The starting design was an antibody Fv, made of a heavy and a light variable domain, modelled against an N-acetyltransferase domain-containing protein, of which the sequence here may be a single domain.

Target: MDIAQEETNTKGRYTATLDGHTGEMTYSRSSPHLIIVDHTFVPDALRGKGVGQALALHAIEEARKGSWKIIPLCPFMRAQVMRHPEWRDVIQG

Starting design: VH: EVQLVESGGGLVQPGGSLRLSCAASGFDVRYYEIHWVRQAPGKGLEWVAYIIPEYDFESYADSVKGRFTISADTSKNTAYLQMNSLRAEDTAVYYCARSYVSGRIRTFYWGQGTLVTVSS VL: DIQMTQSPSSLSASVGDRVTITCRASQSIYNFLAWYQQKPGKAPKLLIYSASSLQSGVPSRFSGSRSGTDFTLTISSLQPEDFATYYCQQLIGVPLTFGQGTKVEIK

Folding the sequences together gives this model.
């Protein structure tokens, strides 16, 4: 499962494509050191296949590599963070 | 117009059960966080639980974990709070609320509340 | 969990008074804070979102501000309809937590 990333100005997203369907996680960048994850969408066809979890993990790994923090405002991302206390090194809130 | 209408409150004995309903209109509950918040008489607001129907995810306050179950029926645009093993300290007005996130903004829209009284 | 410490617990004021209510968060919540007004028997009504943004339909005598983890609700000139209980709520993390409330009473 390939995860692509794009960021234009202060808006960004991660996208994952599986079986011809695409899930996404969107964020806004408040500074070089902080992003706010505001939305996650996983198509019904991809439910139960770990696409949302893969997007969340990718966002965490990128925050570690880039040394920024994540505000998990989006309901899905917040639920994932609550299940992963080991991710708190890059979480604000 | 966005509207949340709670129902199902009433008088119940300790150890009893009730199911609260939160009927929504003006939006699709599938795509929103639906929360329950309660307020004991003369007291402040206490978060109880939430559900994200789209992701089949729910979470509970420690004070109700194991006793309460939140659920949703998206075909009826309704969320539910099943309350089991009720205690006197569960006596409260129970509100449902919709949480919405747009960009950097989170807002809460409240229902009118339904009273649950747990008393012998 | 993020604790919200709200003060005062109650206050008495006259129509026309300037009223200030504060909340302090136990950790950074940025601007993810709401202020509510609640009258007896009614649901909380949103006044301020994002710490300082006035909700549509709310009179301009209400304002909110933030300094670090300290948040303030100000009513510039208290009106008879403003006697109520006020709550802050943090909206950054679950559980979503509230201040204990401030009852504003008529003097």

No laboratory measurement lies behind this account, and every structure and outcome is a prediction. Residues are numbered sequentially along each chain, without an antibody numbering scheme.

Heavy Ile52, Tyr55 and Phe57 lay along a target helix, covering its Pro75, Phe76, Ala79 and Arg83. The target's Arg78, on the same helix, formed a salt bridge with heavy Glu33 and rested against light Val94. From CDR-H3, heavy Val101 and Arg106 met the target's Leu73, while heavy Arg104 hydrogen-bonded to the strand bearing Ser28, Arg29 and Ser30. Light Tyr30, Phe32 and Ile92 gathered around the target's Ile71.

## Heavy Tyr55Ile

Changing heavy Tyr55 to isoleucine was predicted to destabilize the complex greatly. This CDR-H2 tyrosine had lain against the target's Phe76, and the mutant could not be placed with confidence. A short, branched side chain probably could not replace the reach and flat face of the ring.

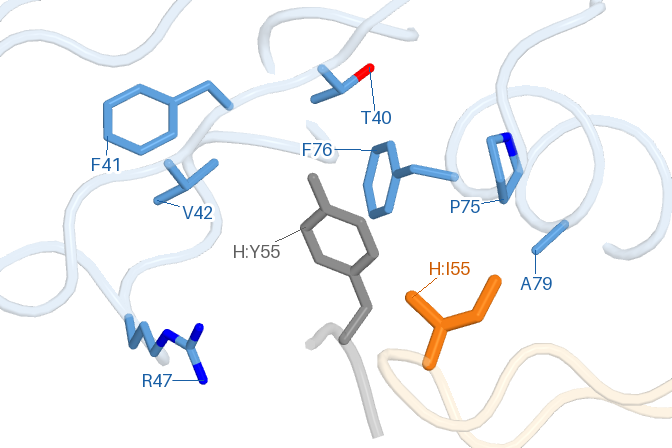
Heavy Tyr55Ile near the target's Arg47, Pro75, Phe76 and Ala79, with the old side chain gray, the new one orange and target residues blue. In every panel, a dashed line is a polar contact in that particular model; a bond that most other predictions lack is treated as absent in the text.

## Light Gly93Lys

The light Gly93Lys mutant ranked far worse than the starting design. The glycine, in CDR-L3, had only grazed the target's Arg78, and no reliable binding mode emerged with lysine. A positive charge beside arginine is unfavorable in principle, but simply adding a side chain may have been enough to disturb the loop.

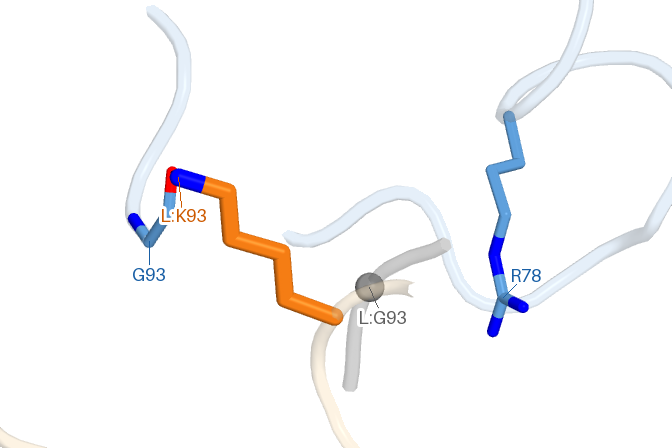
Light Gly93Lys with the target's Arg78 and Gly93.

## Light Phe32Tyr

With light Phe32Tyr, the antibody was predicted to bind much worse. The phenylalanine, in CDR-L1, had covered the target's Ile71 and Leu73; the mutant's position was uncertain. Tyrosine adds only a hydroxyl, but burying that group against hydrocarbon, with no hydrogen-bond partner, could be costly.

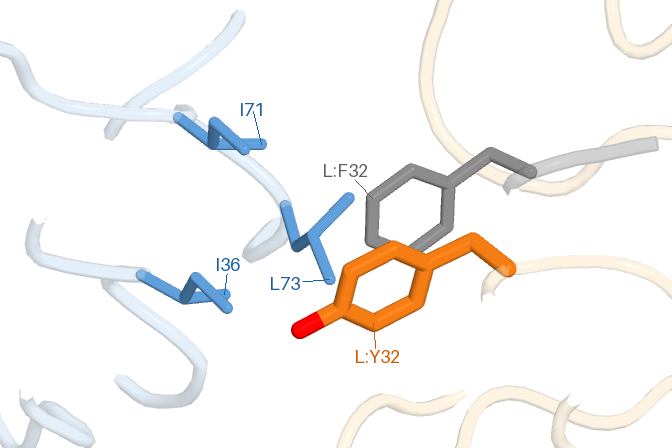
Light Phe32Tyr with the target's Ile36, Ile71 and Leu73.

## Heavy Val101Ile

Heavy Val101Ile ranked worse than the starting design. The valine had fitted against the target's Asp38 and Leu73, whereas the mutant gave no dependable model of the complex. Since both side chains are branched and nonpolar, the result suggested little room for an extra carbon.

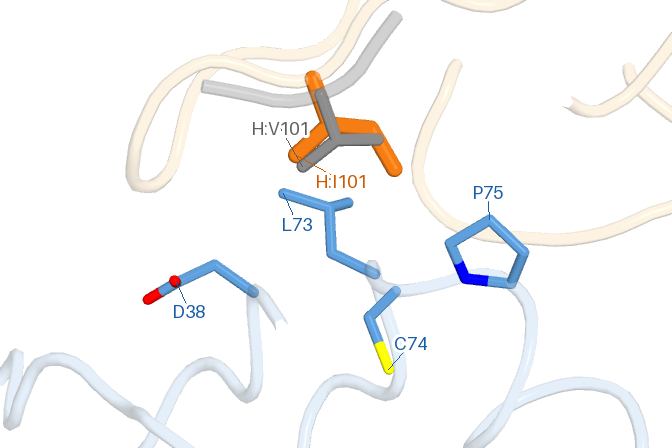
Heavy Val101Ile with the target's Asp38, Leu73, Cys74 and Pro75.

## Heavy Gly103Val

A large destabilization was predicted for heavy Gly103Val. This CDR-H3 glycine had made only glancing contact with the target's Asp38 and Leu73, and the mutant had no clear placement. Valine may have crowded the surface or restricted a bend that glycine allowed.

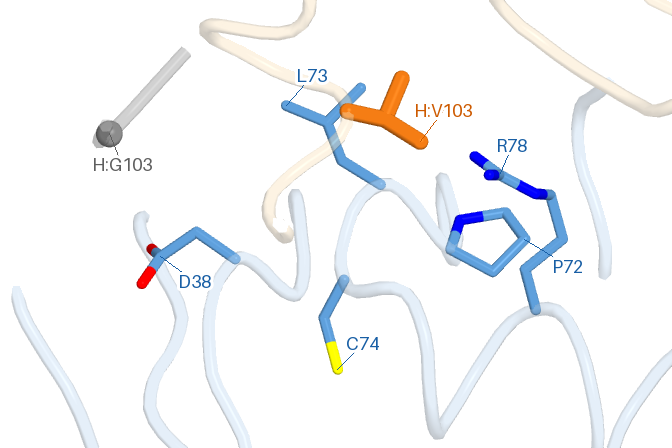
Heavy Gly103Val, laid onto the earlier design's pose, with the target's Asp38, Pro72, Leu73, Cys74 and Arg78.

## Heavy Ile52Phe

Heavy Ile52Phe was predicted to stabilize the complex, and the mutant became the current lead. Isoleucine had reached the target's Pro75, while phenylalanine covered both Pro75 and Phe76. Heavy Glu33 and Tyr50 also gained packing against the target's Arg78. Aromatic rings pair well with proline and with one another, so fuller coverage of this end of the helix was a plausible cause.

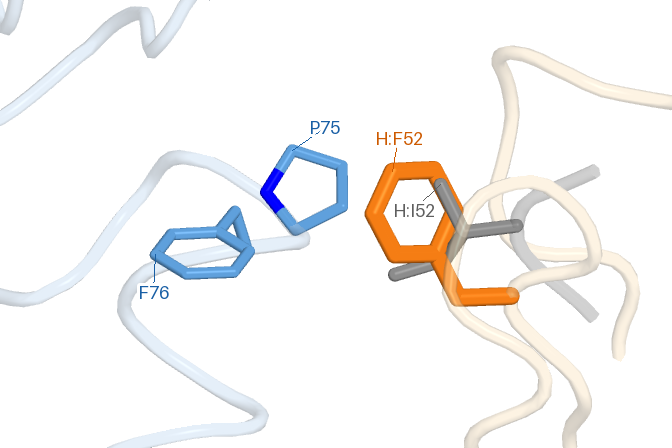
Heavy Ile52Phe with the target's Pro75 and Phe76.

## Light Val94Ser

Adding light Val94Ser gave a mutant predicted to bind better, and the change was kept alongside heavy Phe52. In the previous lead, valine had rested on the target's Arg78 and Met82. Serine retained the methionine contact and hydrogen-bonded to the arginine, and the backbone of neighboring light Gly93 gained a hydrogen bond to Arg78 too. The arginine's charged tip was apparently better served by polar partners than by a hydrocarbon surface.

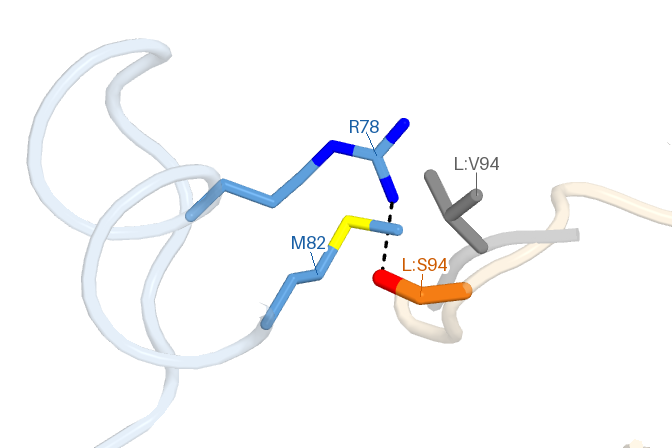
Light Val94Ser with the target's Arg78 and Met82.

## Light Tyr30Val

The light Tyr30Val mutant ranked below the current lead. The CDR-L1 tyrosine had spanned the target's Leu34, Ile71 and Gln92, but valine merely brushed the latter two. Light Ser28 and Ile92 picked up contacts with Gln92, while heavy Arg104 lost its hydrogen bond to the target's Ser30. The new contacts seemingly did not make up for the missing ring.

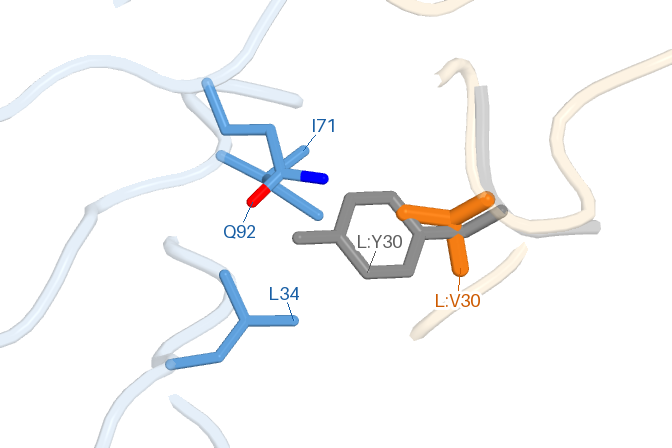
Light Tyr30Val with the target's Leu34, Ile71 and Gln92.

## Heavy Gly103Pro

Proline in place of heavy Gly103 was predicted to bind far worse than the current lead. The glycine had skimmed the target's Ile36, Asp38 and Leu73, and the mutant could not be positioned reliably. Like valine, proline adds bulk and limits backbone angles, and either effect could account for both results.

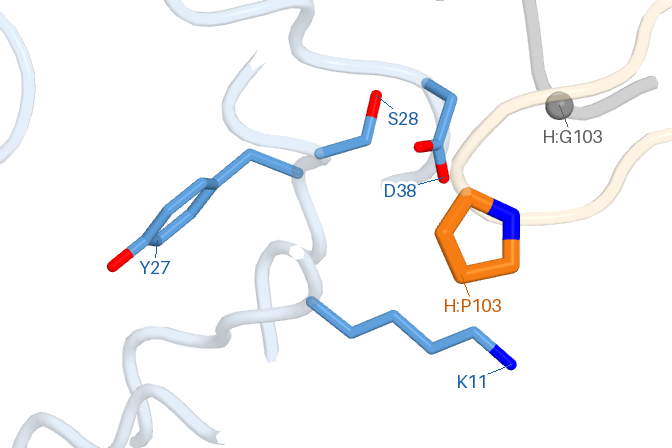
Heavy Gly103Pro with the target's Lys11, Tyr27, Ser28 and Asp38.

## Heavy Ser59Arg

Heavy Ser59Arg was predicted to destabilize the complex. Arginine at this CDR-H2 position packed against the target's Met82, which serine had scarcely reached. However, hydrogen bonds were lost between light Ser94 and the target's Arg78, and between heavy Arg104 and the target's Ser30. A long, positive side chain may have unsettled the polar arrangement around Arg78.

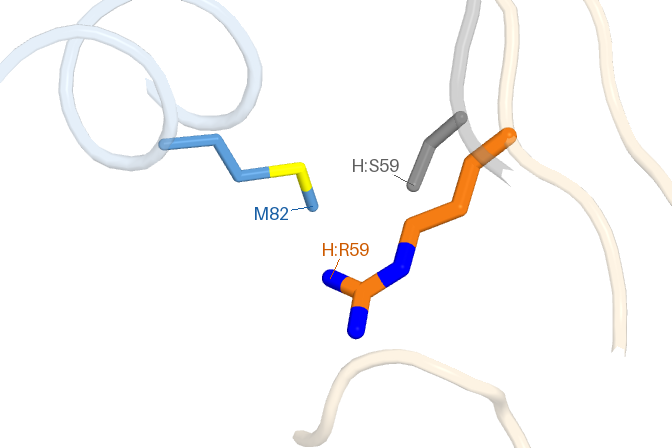
Heavy Ser59Arg with the target's Met82.

## Heavy Glu54Asp

The heavy Glu54Asp mutant ranked better and took over as the current lead. Glutamate at this CDR-H2 position had made no lasting contact, but aspartate formed a salt bridge with Arg47 in a target loop. Adjacent heavy Tyr55 also settled against the target's Ala79 and Arg83. The charge was unchanged, so the shorter side chain probably presented it in a better position. Heavy Arg104 lost its hydrogen bond to the target's Ser30 here too, suggesting that this bond was dispensable.

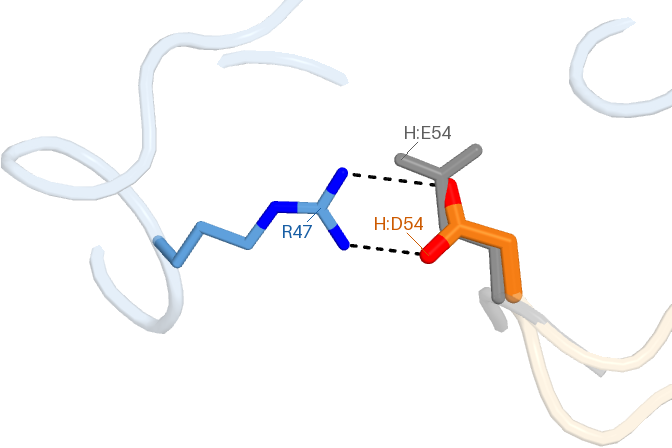
Heavy Glu54Asp with the target's Arg47.

## Light Gly93Ala

Light Gly93Ala was predicted to bind much worse than the current lead. The glycine backbone had been hydrogen-bonded to the target's Arg78, and with alanine no trustworthy pose was found. Alanine adds just an uncharged methyl group, which pointed to space or backbone shape as the constraint.

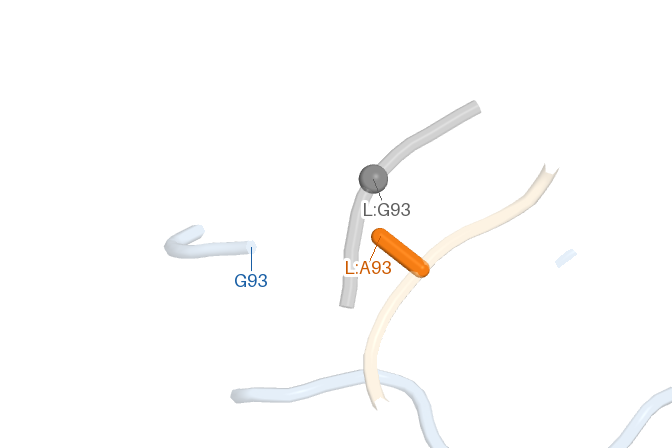
Light Gly93Ala with the target's own Gly93.

## Light Gly93Thr

Threonine in place of light Gly93 ranked far below the current lead. The glycine's backbone bond to the target's Arg78 again gave way to an uncertain complex, even though threonine offered a hydroxyl. Charged, nonpolar and polar replacements had now fared alike, implying a need for glycine itself.

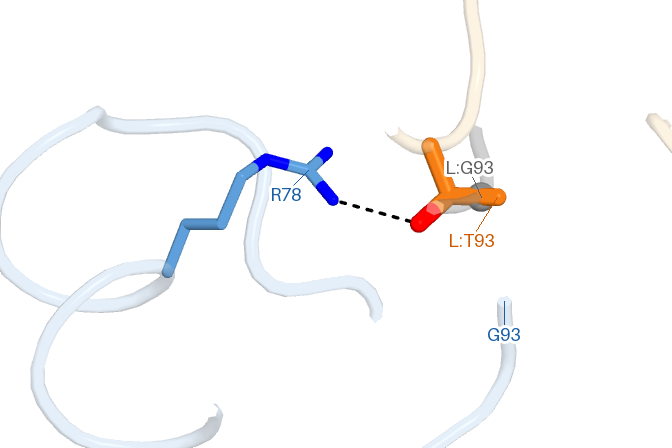
Light Gly93Thr with the target's Arg78 and Gly93.

## Light Leu91Lys

Light Leu91Lys was predicted to destabilize the complex severely. At this CDR-L3 position, leucine and lysine alike made only marginal contact with the target's Leu73, so local contacts did not explain the result. Farther away, heavy Tyr55 lost its packing on the target's Ala79 and its hydrogen bonds to Gln80 and Arg83. The leucine may have supported the antibody's loops in a way that a charged residue could not.

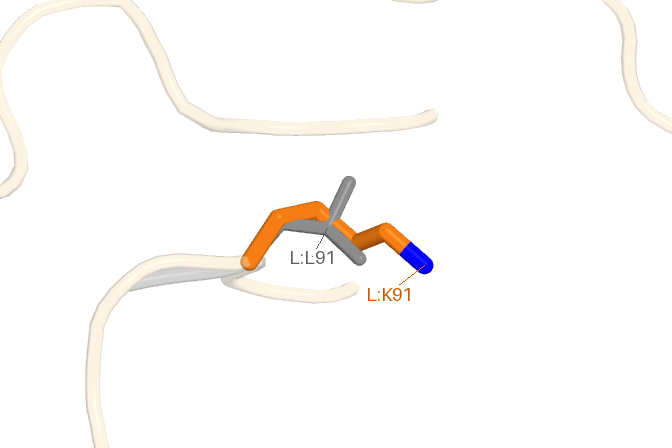
Light Leu91Lys, with no target residue close enough to be drawn.

## Heavy Glu33Asp

The heavy Glu33Asp mutant ranked far worse than the current lead. This CDR-H1 glutamate had packed against the target's Pro75 and formed the salt bridge with Arg78; the mutant yielded no convincing arrangement. Aspartate probably fell short of the arginine. The same shortening had helped at heavy position 54, so the preferred length of an acid appeared to depend on where its partner lay.

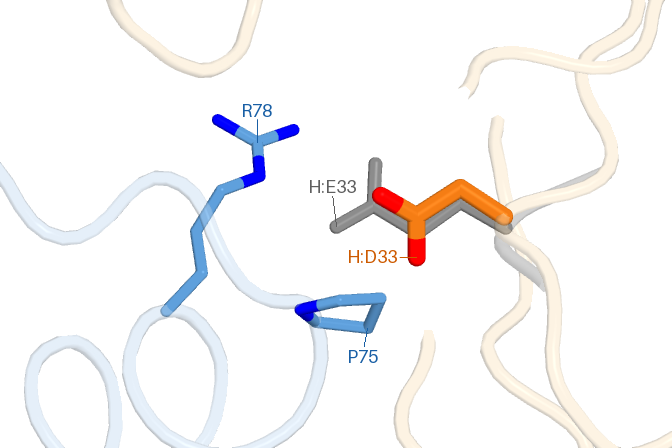
Heavy Glu33Asp, laid onto the earlier design's pose, with the target's Pro75 and Arg78.

## The resulting design

The best design overall carried heavy Ile52Phe, heavy Glu54Asp and light Val94Ser. It ranked far better than the starting design, and its interface was predicted with confidence.

Final design: VH: EVQLVESGGGLVQPGGSLRLSCAASGFDVRYYEIHWVRQAPGKGLEWVAYIFPDYDFESYADSVKGRFTISADTSKNTAYLQMNSLRAEDTAVYYCARSYVSGRIRTFYWGQGTLVTVSS VL: DIQMTQSPSSLSASVGDRVTITCRASQSIYNFLAWYQQKPGKAPKLLIYSASSLQSGVPSRFSGSRSGTDFTLTISSLQPEDFATYYCQQLIGSPLTFGQGTKVEIK

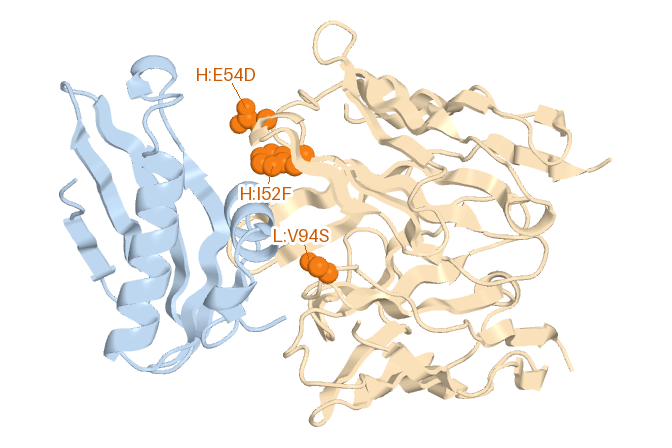
The whole final complex, with the target pale blue, the binder pale orange and the side chains that differ from the start as orange spheres.

## What the target asks of a binder

The predictions favored aromatic cover along the target helix from Pro75 to Arg83, supplied by heavy Phe52, Tyr55 and Phe57. They favored polar partners for the target's Arg78, namely heavy Glu33, light Ser94 and the backbone of light Gly93, and the shorter acid, heavy Asp54, for its Arg47. Around the target's Ile71 and Leu73, they preferred a large ring at light position 30, phenylalanine over tyrosine at light 32, and valine over isoleucine at heavy 101. Heavy Phe57, Arg104 and Arg106 and light Ile92 also carried the interface, but were never varied.

The predictions argued against removing the rings at heavy 55 or light 30, shortening heavy Glu33, and placing a positive charge at heavy 59 or light 91. They also disfavored every replacement tried for heavy Gly103 and light Gly93, where sparse contact with the target did not mean freedom to change.